# Editing a minibinder against a Kutzneria RES domain protein

A tyrosine sits on a helix of the RES domain-containing protein from Kutzneria, flanked by aromatic and acidic neighbours. It offers a binder both a ring to lean on and a hydroxyl to hydrogen-bond with, and our 71-residue minibinder starts out against it. All structures and outcomes here are computed predictions, so experiments might show different effects on binding.

Target sequence: MRVRCVRAARVVDGVALEDSPWIRIGAEYVVISLMMDSNRRAMLQVVDEARPDPGWFDAEMFETTSTRIPPNWSARVRGTGVIEFAPARWLDDGFWERFYDDERVAVAVFREDLEVILSDSAFVDPHQGTGIEAPSG

Starting binder: MNMVEAILDNSIGYAAFTGDPALGARRAMFLLRNHIRELEAEGEEEAAEETRETLEAVQRLLDILEELARQ

That tyrosine is the target's Tyr100. The site also includes Trp56 on a strand and Pro21 and Trp22 on a loop, and the binder covers it with helices 1 and 2. Each mutant is built from and compared with the current lead, initially the starting binder. Edited residues always belong to the binder.

## Met1→Leu + Ile7→Val

What happens when Met1, lying against the target's Arg10 and Leu17, becomes leucine, and Ile7, grazing its Trp22, becomes valine? The mutant is inferior by the score. Val7 still grazes Trp22, but Leu1 only brushes the target, perhaps because it lacks methionine's reach.

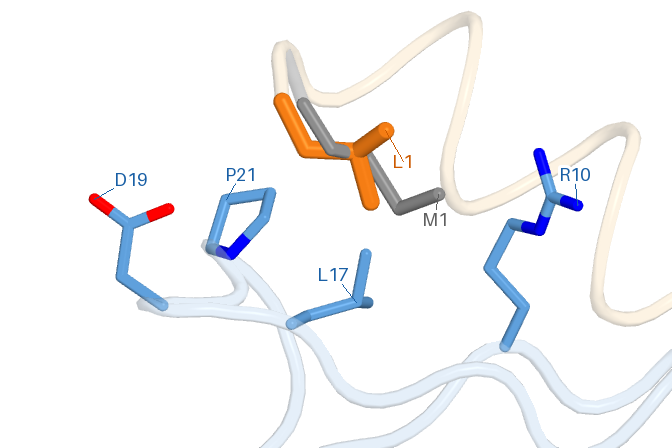
Met1→Leu near target Arg10 and Leu17, with the old side chain gray, the new one orange and target residues blue. In every panel, a dashed line is a polar contact in that particular model; the text follows the consensus of the predictions, so the two can differ.

## Asn2→Thr + Arg27→Tyr

Loop residue Asn2 skims target Pro21, while Arg27 on helix 2 rests on target Trp56 and Tyr100, hydrogen-bonding to Tyr100 and the Pro54 backbone. How do threonine and tyrosine compare? They are superior by the score, and this becomes the current lead.

Tyr27 lies against the target's Gly55, Trp56 and Tyr100 and hydrogen-bonds to the Trp56 backbone, while binder Tyr14 now bonds to Tyr100. A ring with a polar tip plausibly suits this mix of aromatics and exposed backbone, though Thr2 may contribute.

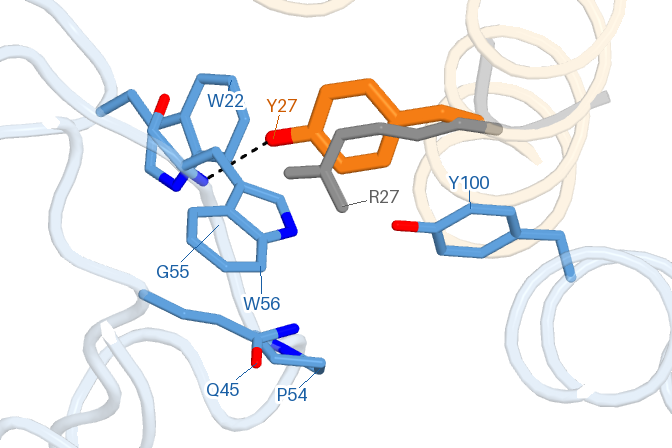
Arg27→Tyr among target Gly55, Trp56 and Tyr100.

## Met3→Phe + Leu31→Val + Asn34→Asp

Met3 nestles against the target's Pro21, Trp22 and Arg51, Leu31 shares Trp22, and Asn34 hydrogen-bonds to target Asp53. Can all three change together? The result is far inferior by the score, with no reliable placement of the binder. Repulsion between Asp34 and Asp53 is one possible cause.

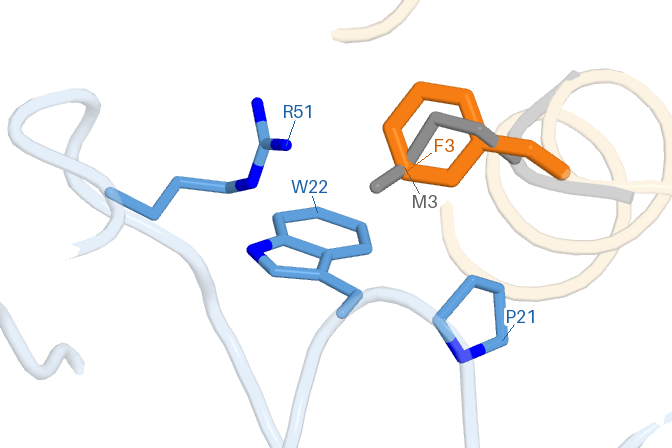
Met3→Phe overlaid on the earlier pose, beside target Pro21, Trp22 and Arg51.

## Tyr27→Arg + Asn34→Met

What if arginine returns in place of Tyr27, beside target Trp56, and methionine replaces Asn34, beside target Asp53? By the score, this pair is inferior. Arg27 recovers its former contacts, but Met34 cannot hydrogen-bond as asparagine did, and binder Tyr14 lets go of target Tyr100. Either loss could matter.

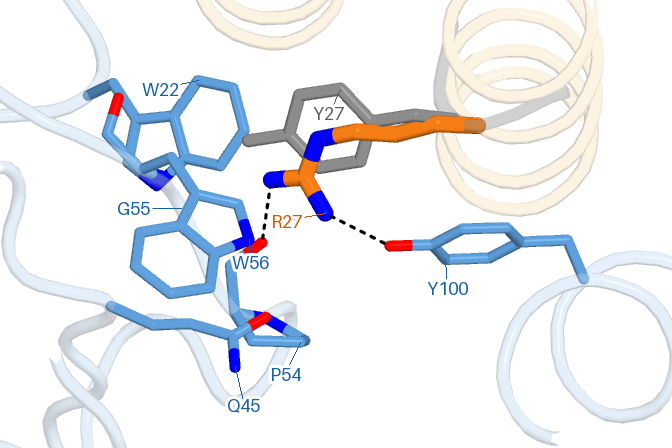
Tyr27→Arg among target Pro54, Trp56 and Tyr100.

## Asn10→His + Asn34→Gln + Glu38→Lys

Asn10 hydrogen-bonds to the target's Trp56 backbone and Asn34 to its Asp53, while Glu38 forms a salt bridge with its Arg51. How do other polar residues fare? They prove far inferior by the score. His10 keeps the backbone bond, but Gln34 loses its hydrogen bond and Lys38 finds no lasting partner. A positive charge probably sits poorly opposite Arg51.

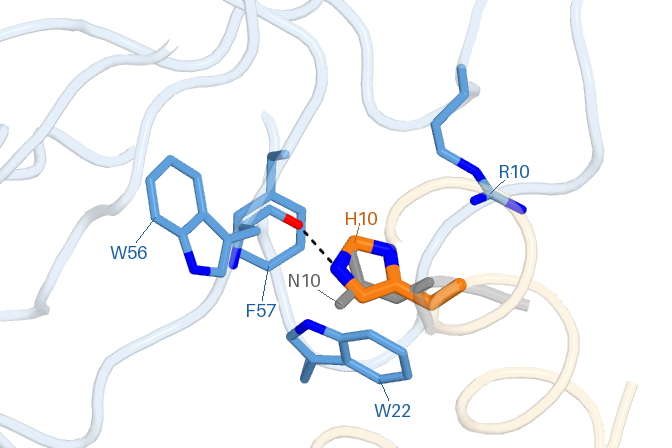
Asn10→His near target Trp22, Trp56 and Phe57.

## Met3→Glu + Ala16→Lys + Tyr27→Glu

Met3 covers target Trp22, Tyr27 covers target Trp56, and Ala16 has no regular partner. What does charge do at these positions? It leaves the mutant far inferior by the score and its binding arrangement uncertain. Burying carboxylates against aromatic rings is likely costly, since they must shed water.

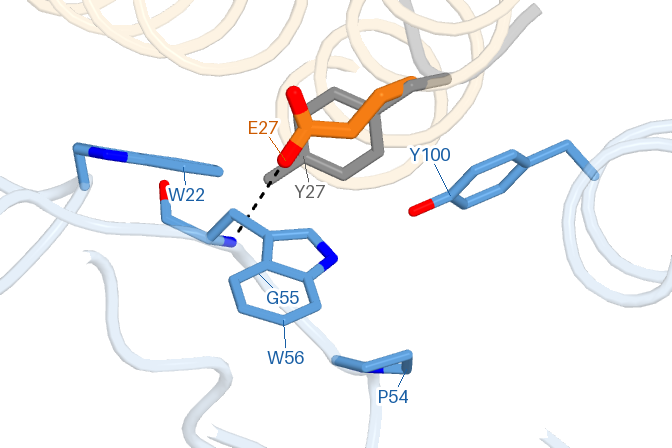
Tyr27→Glu beside target Trp56 and Tyr100.

## Met3→Phe + Tyr27→Ile + Phe30→Asp

Phe30 leans on the target's Pro54, Phe99 and Tyr100. What if it turns acidic, while phenylalanine replaces Met3 at target Trp22 and isoleucine replaces Tyr27 at target Trp56? This combination is far inferior by the score. The model cannot place it convincingly, so the loss of Tyr27's ring and hydroxyl is only one suspect.

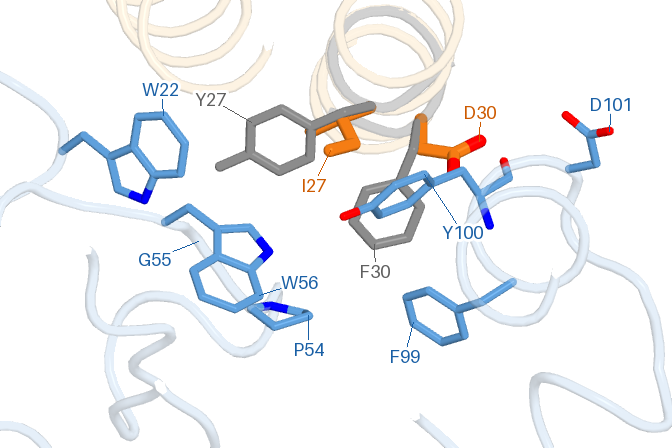
Tyr27→Ile + Phe30→Asp overlaid on the earlier pose, near target Trp56, Phe99 and Tyr100.

## Phe30→Lys + Asn34→Ser

How about lysine for Phe30, against target Phe99 and Tyr100, with serine for Asn34, bonded to target Asp53? Superior by the score, this mutant takes over as the current lead.

Lys30 still touches both rings and adds a salt bridge to target Asp102, as does binder Arg33. Ser34 preserves the Asp53 hydrogen bond. Lysine seems suited to this boundary, offering a hydrocarbon stem to the aromatics and a charged tip to the acid, although neither edit is tested alone.

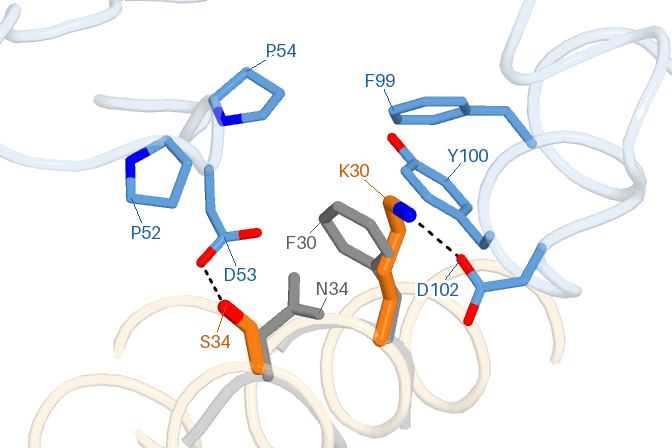
Phe30→Lys + Asn34→Ser with target Asp53, Phe99, Tyr100 and Asp102.

## Tyr27→Leu + Arg33→Leu

Tyr27 bonds to the target's Trp56 backbone, and Arg33 engages its Tyr100 backbone and Asp102. Can leucines stand in? The mutant comes out far inferior by the score. Leu27 reaches only Tyr100 and Leu33 disengages, suggesting that hydrophobic bulk cannot replace these polar links.

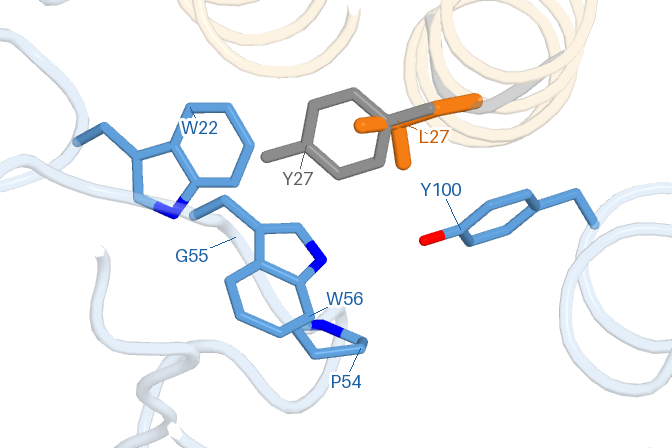
Tyr27→Leu near target Gly55, Trp56 and Tyr100.

## Met3→Glu + Phe17→Ser

Phe17, on helix 1, spreads across a target patch including Met35, Asp37 and Met43. What if it shrinks to serine while Met3, at target Trp22, becomes glutamate? By the score the pair is far inferior, and no dependable complex emerges. Losing packing at both ends of helix 1 may be responsible.

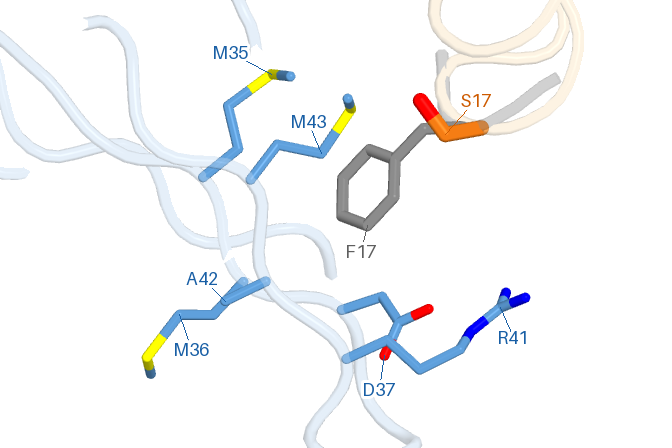
Phe17→Ser overlaid on the earlier pose, by target Met35, Asp37 and Met43.

## Met3→Glu + Ser11→Ala

Met3 touches the target's Arg51 as well as its Pro21 and Trp22. How does glutamate fare there when the accompanying edit is at Ser11, which makes no lasting contact? It is far inferior by the score. Glu3 gains a salt bridge to Arg51 but leaves Trp22. That looks like a poor trade, though an effect of Ala11 cannot be excluded.

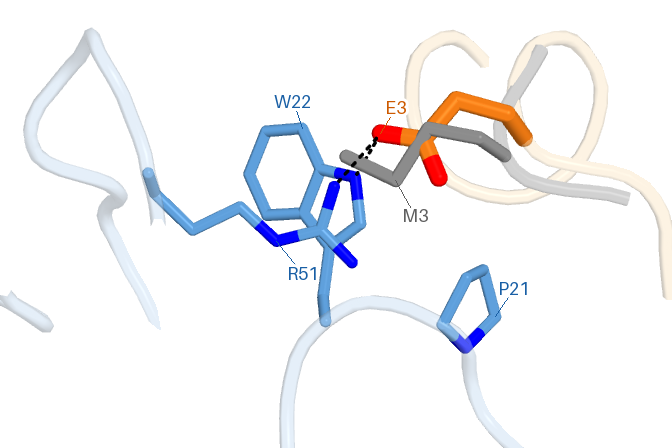
Met3→Glu beside target Pro21, Trp22 and Arg51.

## Phe17→Ser + Thr54→Ile

What if serine replaces Phe17 on the target's Met35 patch, and isoleucine replaces Thr54, which is on helix 3 without a steady target partner? The outcome is far inferior by the score. With the binder's position unresolved, contacts cannot tell us which edit is responsible.

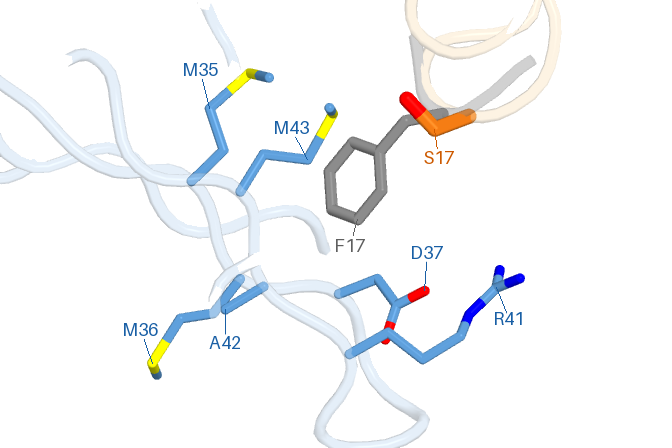
Phe17→Ser superimposed on the earlier pose, near target Met35, Ala42 and Met43.

## Met3→Glu + Phe17→Ser + Asp63→Glu

Met3 and Phe17 meet target Trp22 and Met35 respectively, while Asp63 on helix 3 holds no target residue. What comes of editing all three? This mutant is also far inferior by the score and lacks a trustworthy pose. Lengthening the acid apparently does not offset the helix 1 edits.

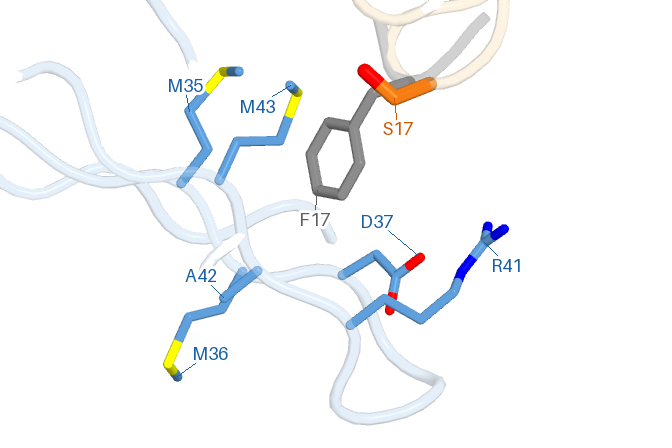
Phe17→Ser mapped onto the earlier pose, with target Met35, Asp37 and Arg41.

## Asp20→Glu + Leu23→Tyr

Loop residue Asp20 has no steady partner, and Leu23 on helix 2 fits against the target's Trp96, Glu97 and Tyr100. What do larger side chains bring? They yield a design far inferior by the score. Glu20 gains a salt bridge to target Arg78, but Tyr23 misses Tyr100, perhaps because its ring fits less snugly than leucine.

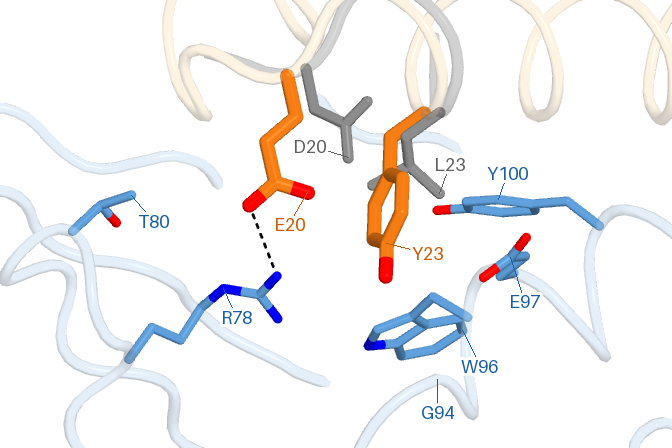
Asp20→Glu + Leu23→Tyr near target Arg78, Trp96, Glu97 and Tyr100.

## Met3→Glu + Phe17→Ser + Gln59→Arg

Gln59 on helix 3 makes no regular target contact. What if it becomes arginine alongside the edits to Met3, at target Trp22, and Phe17, at target Met35? By the score, the result is far inferior. Glu3 pairs with target Arg51, Ser17 touches only target Met43, and Arg59 stays unengaged. Reduced packing is a likely explanation.

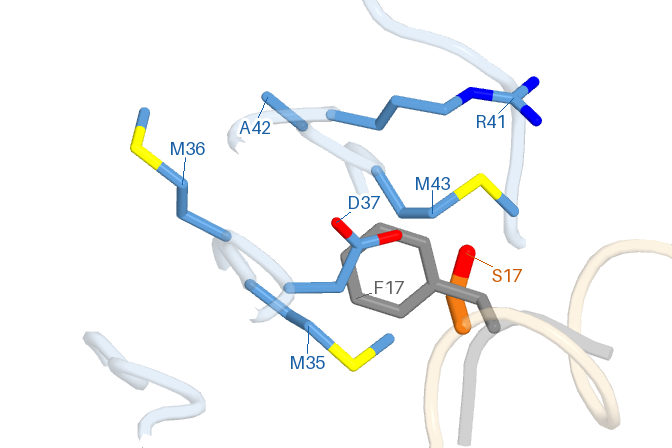
Phe17→Ser beside target Met35, Asp37 and Met43.

## Met3→Phe + Phe17→Tyr

How does a ring serve in place of Met3, at target Trp22, with a hydroxyl added to Phe17, on the target's Met35 patch? The mutant is inferior by the score. Phe3 keeps methionine's partners, and Tyr17 adds hydrogen bonds to the backbone of target Met35 and Arg41, so the contacts do not readily explain the decline.

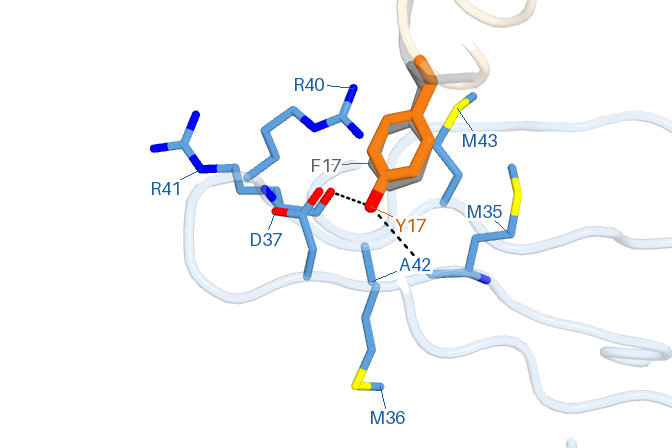
Phe17→Tyr among target Met35, Arg40, Arg41 and Met43.

## Ala16→Ile + Phe17→Ser + Ala57→Lys

Neither Ala16 on helix 1 nor Ala57 on helix 3 steadily touches the target. What happens when both grow while Phe17, on the target's Met35 patch, becomes serine? The trio is superior by the score and becomes the current lead.

Ser17 hydrogen-bonds to target Asp37 and touches target Met43, while binder Ile7 settles onto target Trp22. Ile16 and Lys57 make no lasting target contacts. Since the other Ser17 mutants fare badly, these companions may help by adjusting the binder's own helices, but that is conjecture.

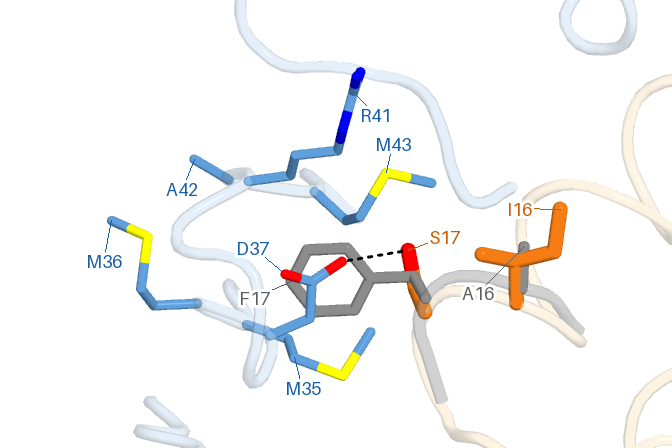
Ala16→Ile + Phe17→Ser near target Met35, Asp37 and Met43.

## Asn10→Tyr + Glu38→Tyr

Asn10 touches the target's Trp22 and bonds to its Trp56 backbone, and Glu38 pairs with its Arg51. Do tyrosines suit these spots? They are far inferior by the score. Neither holds a contact, the binder shifts, and its Ser17 parts from target Asp37. A tyrosine may be too bulky at position 10, and the missing salt bridge may add to the cost.

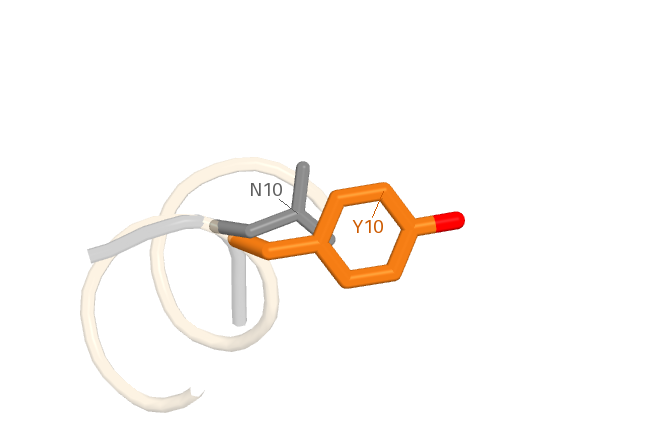
Asn10→Tyr, with the old binder overlaid on the new pose.

## The resulting design

The best design overall comes from the Ala16→Ile + Phe17→Ser + Ala57→Lys step and also carries Asn2→Thr + Arg27→Tyr and Phe30→Lys + Asn34→Ser. It is far superior to the start by the score, with a confidently predicted interface.

Final sequence: MTMVEAILDNSIGYAISTGDPALGARYAMKLLRSHIRELEAEGEEEAAEETRETLEKVQRLLDILEELARQ

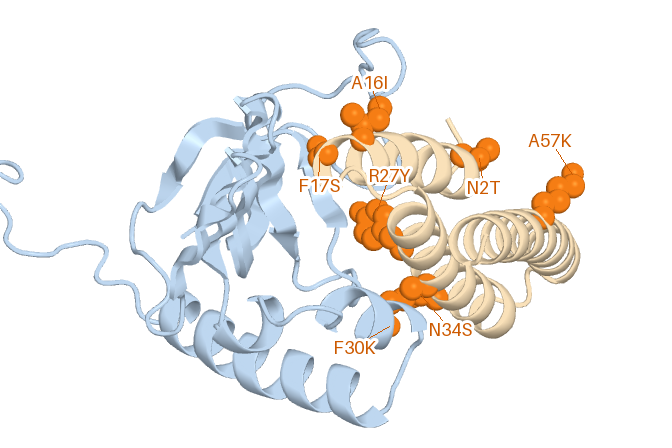
The whole final complex, with the target pale blue, the binder pale orange and side chains that differ from the start as orange spheres.

## What this target wants from a binder

Because the edits come in groups, preferences at single positions are inferences. At the aromatic centre, the predictions favor tyrosine at binder position 27, working with Tyr14 and Leu23 around target Tyr100, and a compact Asn10 bonding to the target's Trp56 backbone. They favor flexible, hydrophobic methionines at positions 1 and 3, against target Leu17 and Trp22 respectively. Binder Asp9 bonds to the backbone of target Val11 and Val12, but is never varied.

Around the rim, the predictions favor complementary polar groups: the binder's Arg26 opposite target Asp101, Lys30 and Arg33 opposite target Asp102, Ser34 opposite target Asp53, and Glu38 opposite target Arg51. Position 17 accepts phenylalanine or, with suitable accompanying edits, serine.

The predictions argue against acids at positions 3 and 27, aliphatic replacements for Tyr27, tyrosine at 10 or 23, and removing the charges at 33 or 38. A new salt bridge is no guarantee of improvement when packing against the target's Trp22 or Tyr100 is lost with it.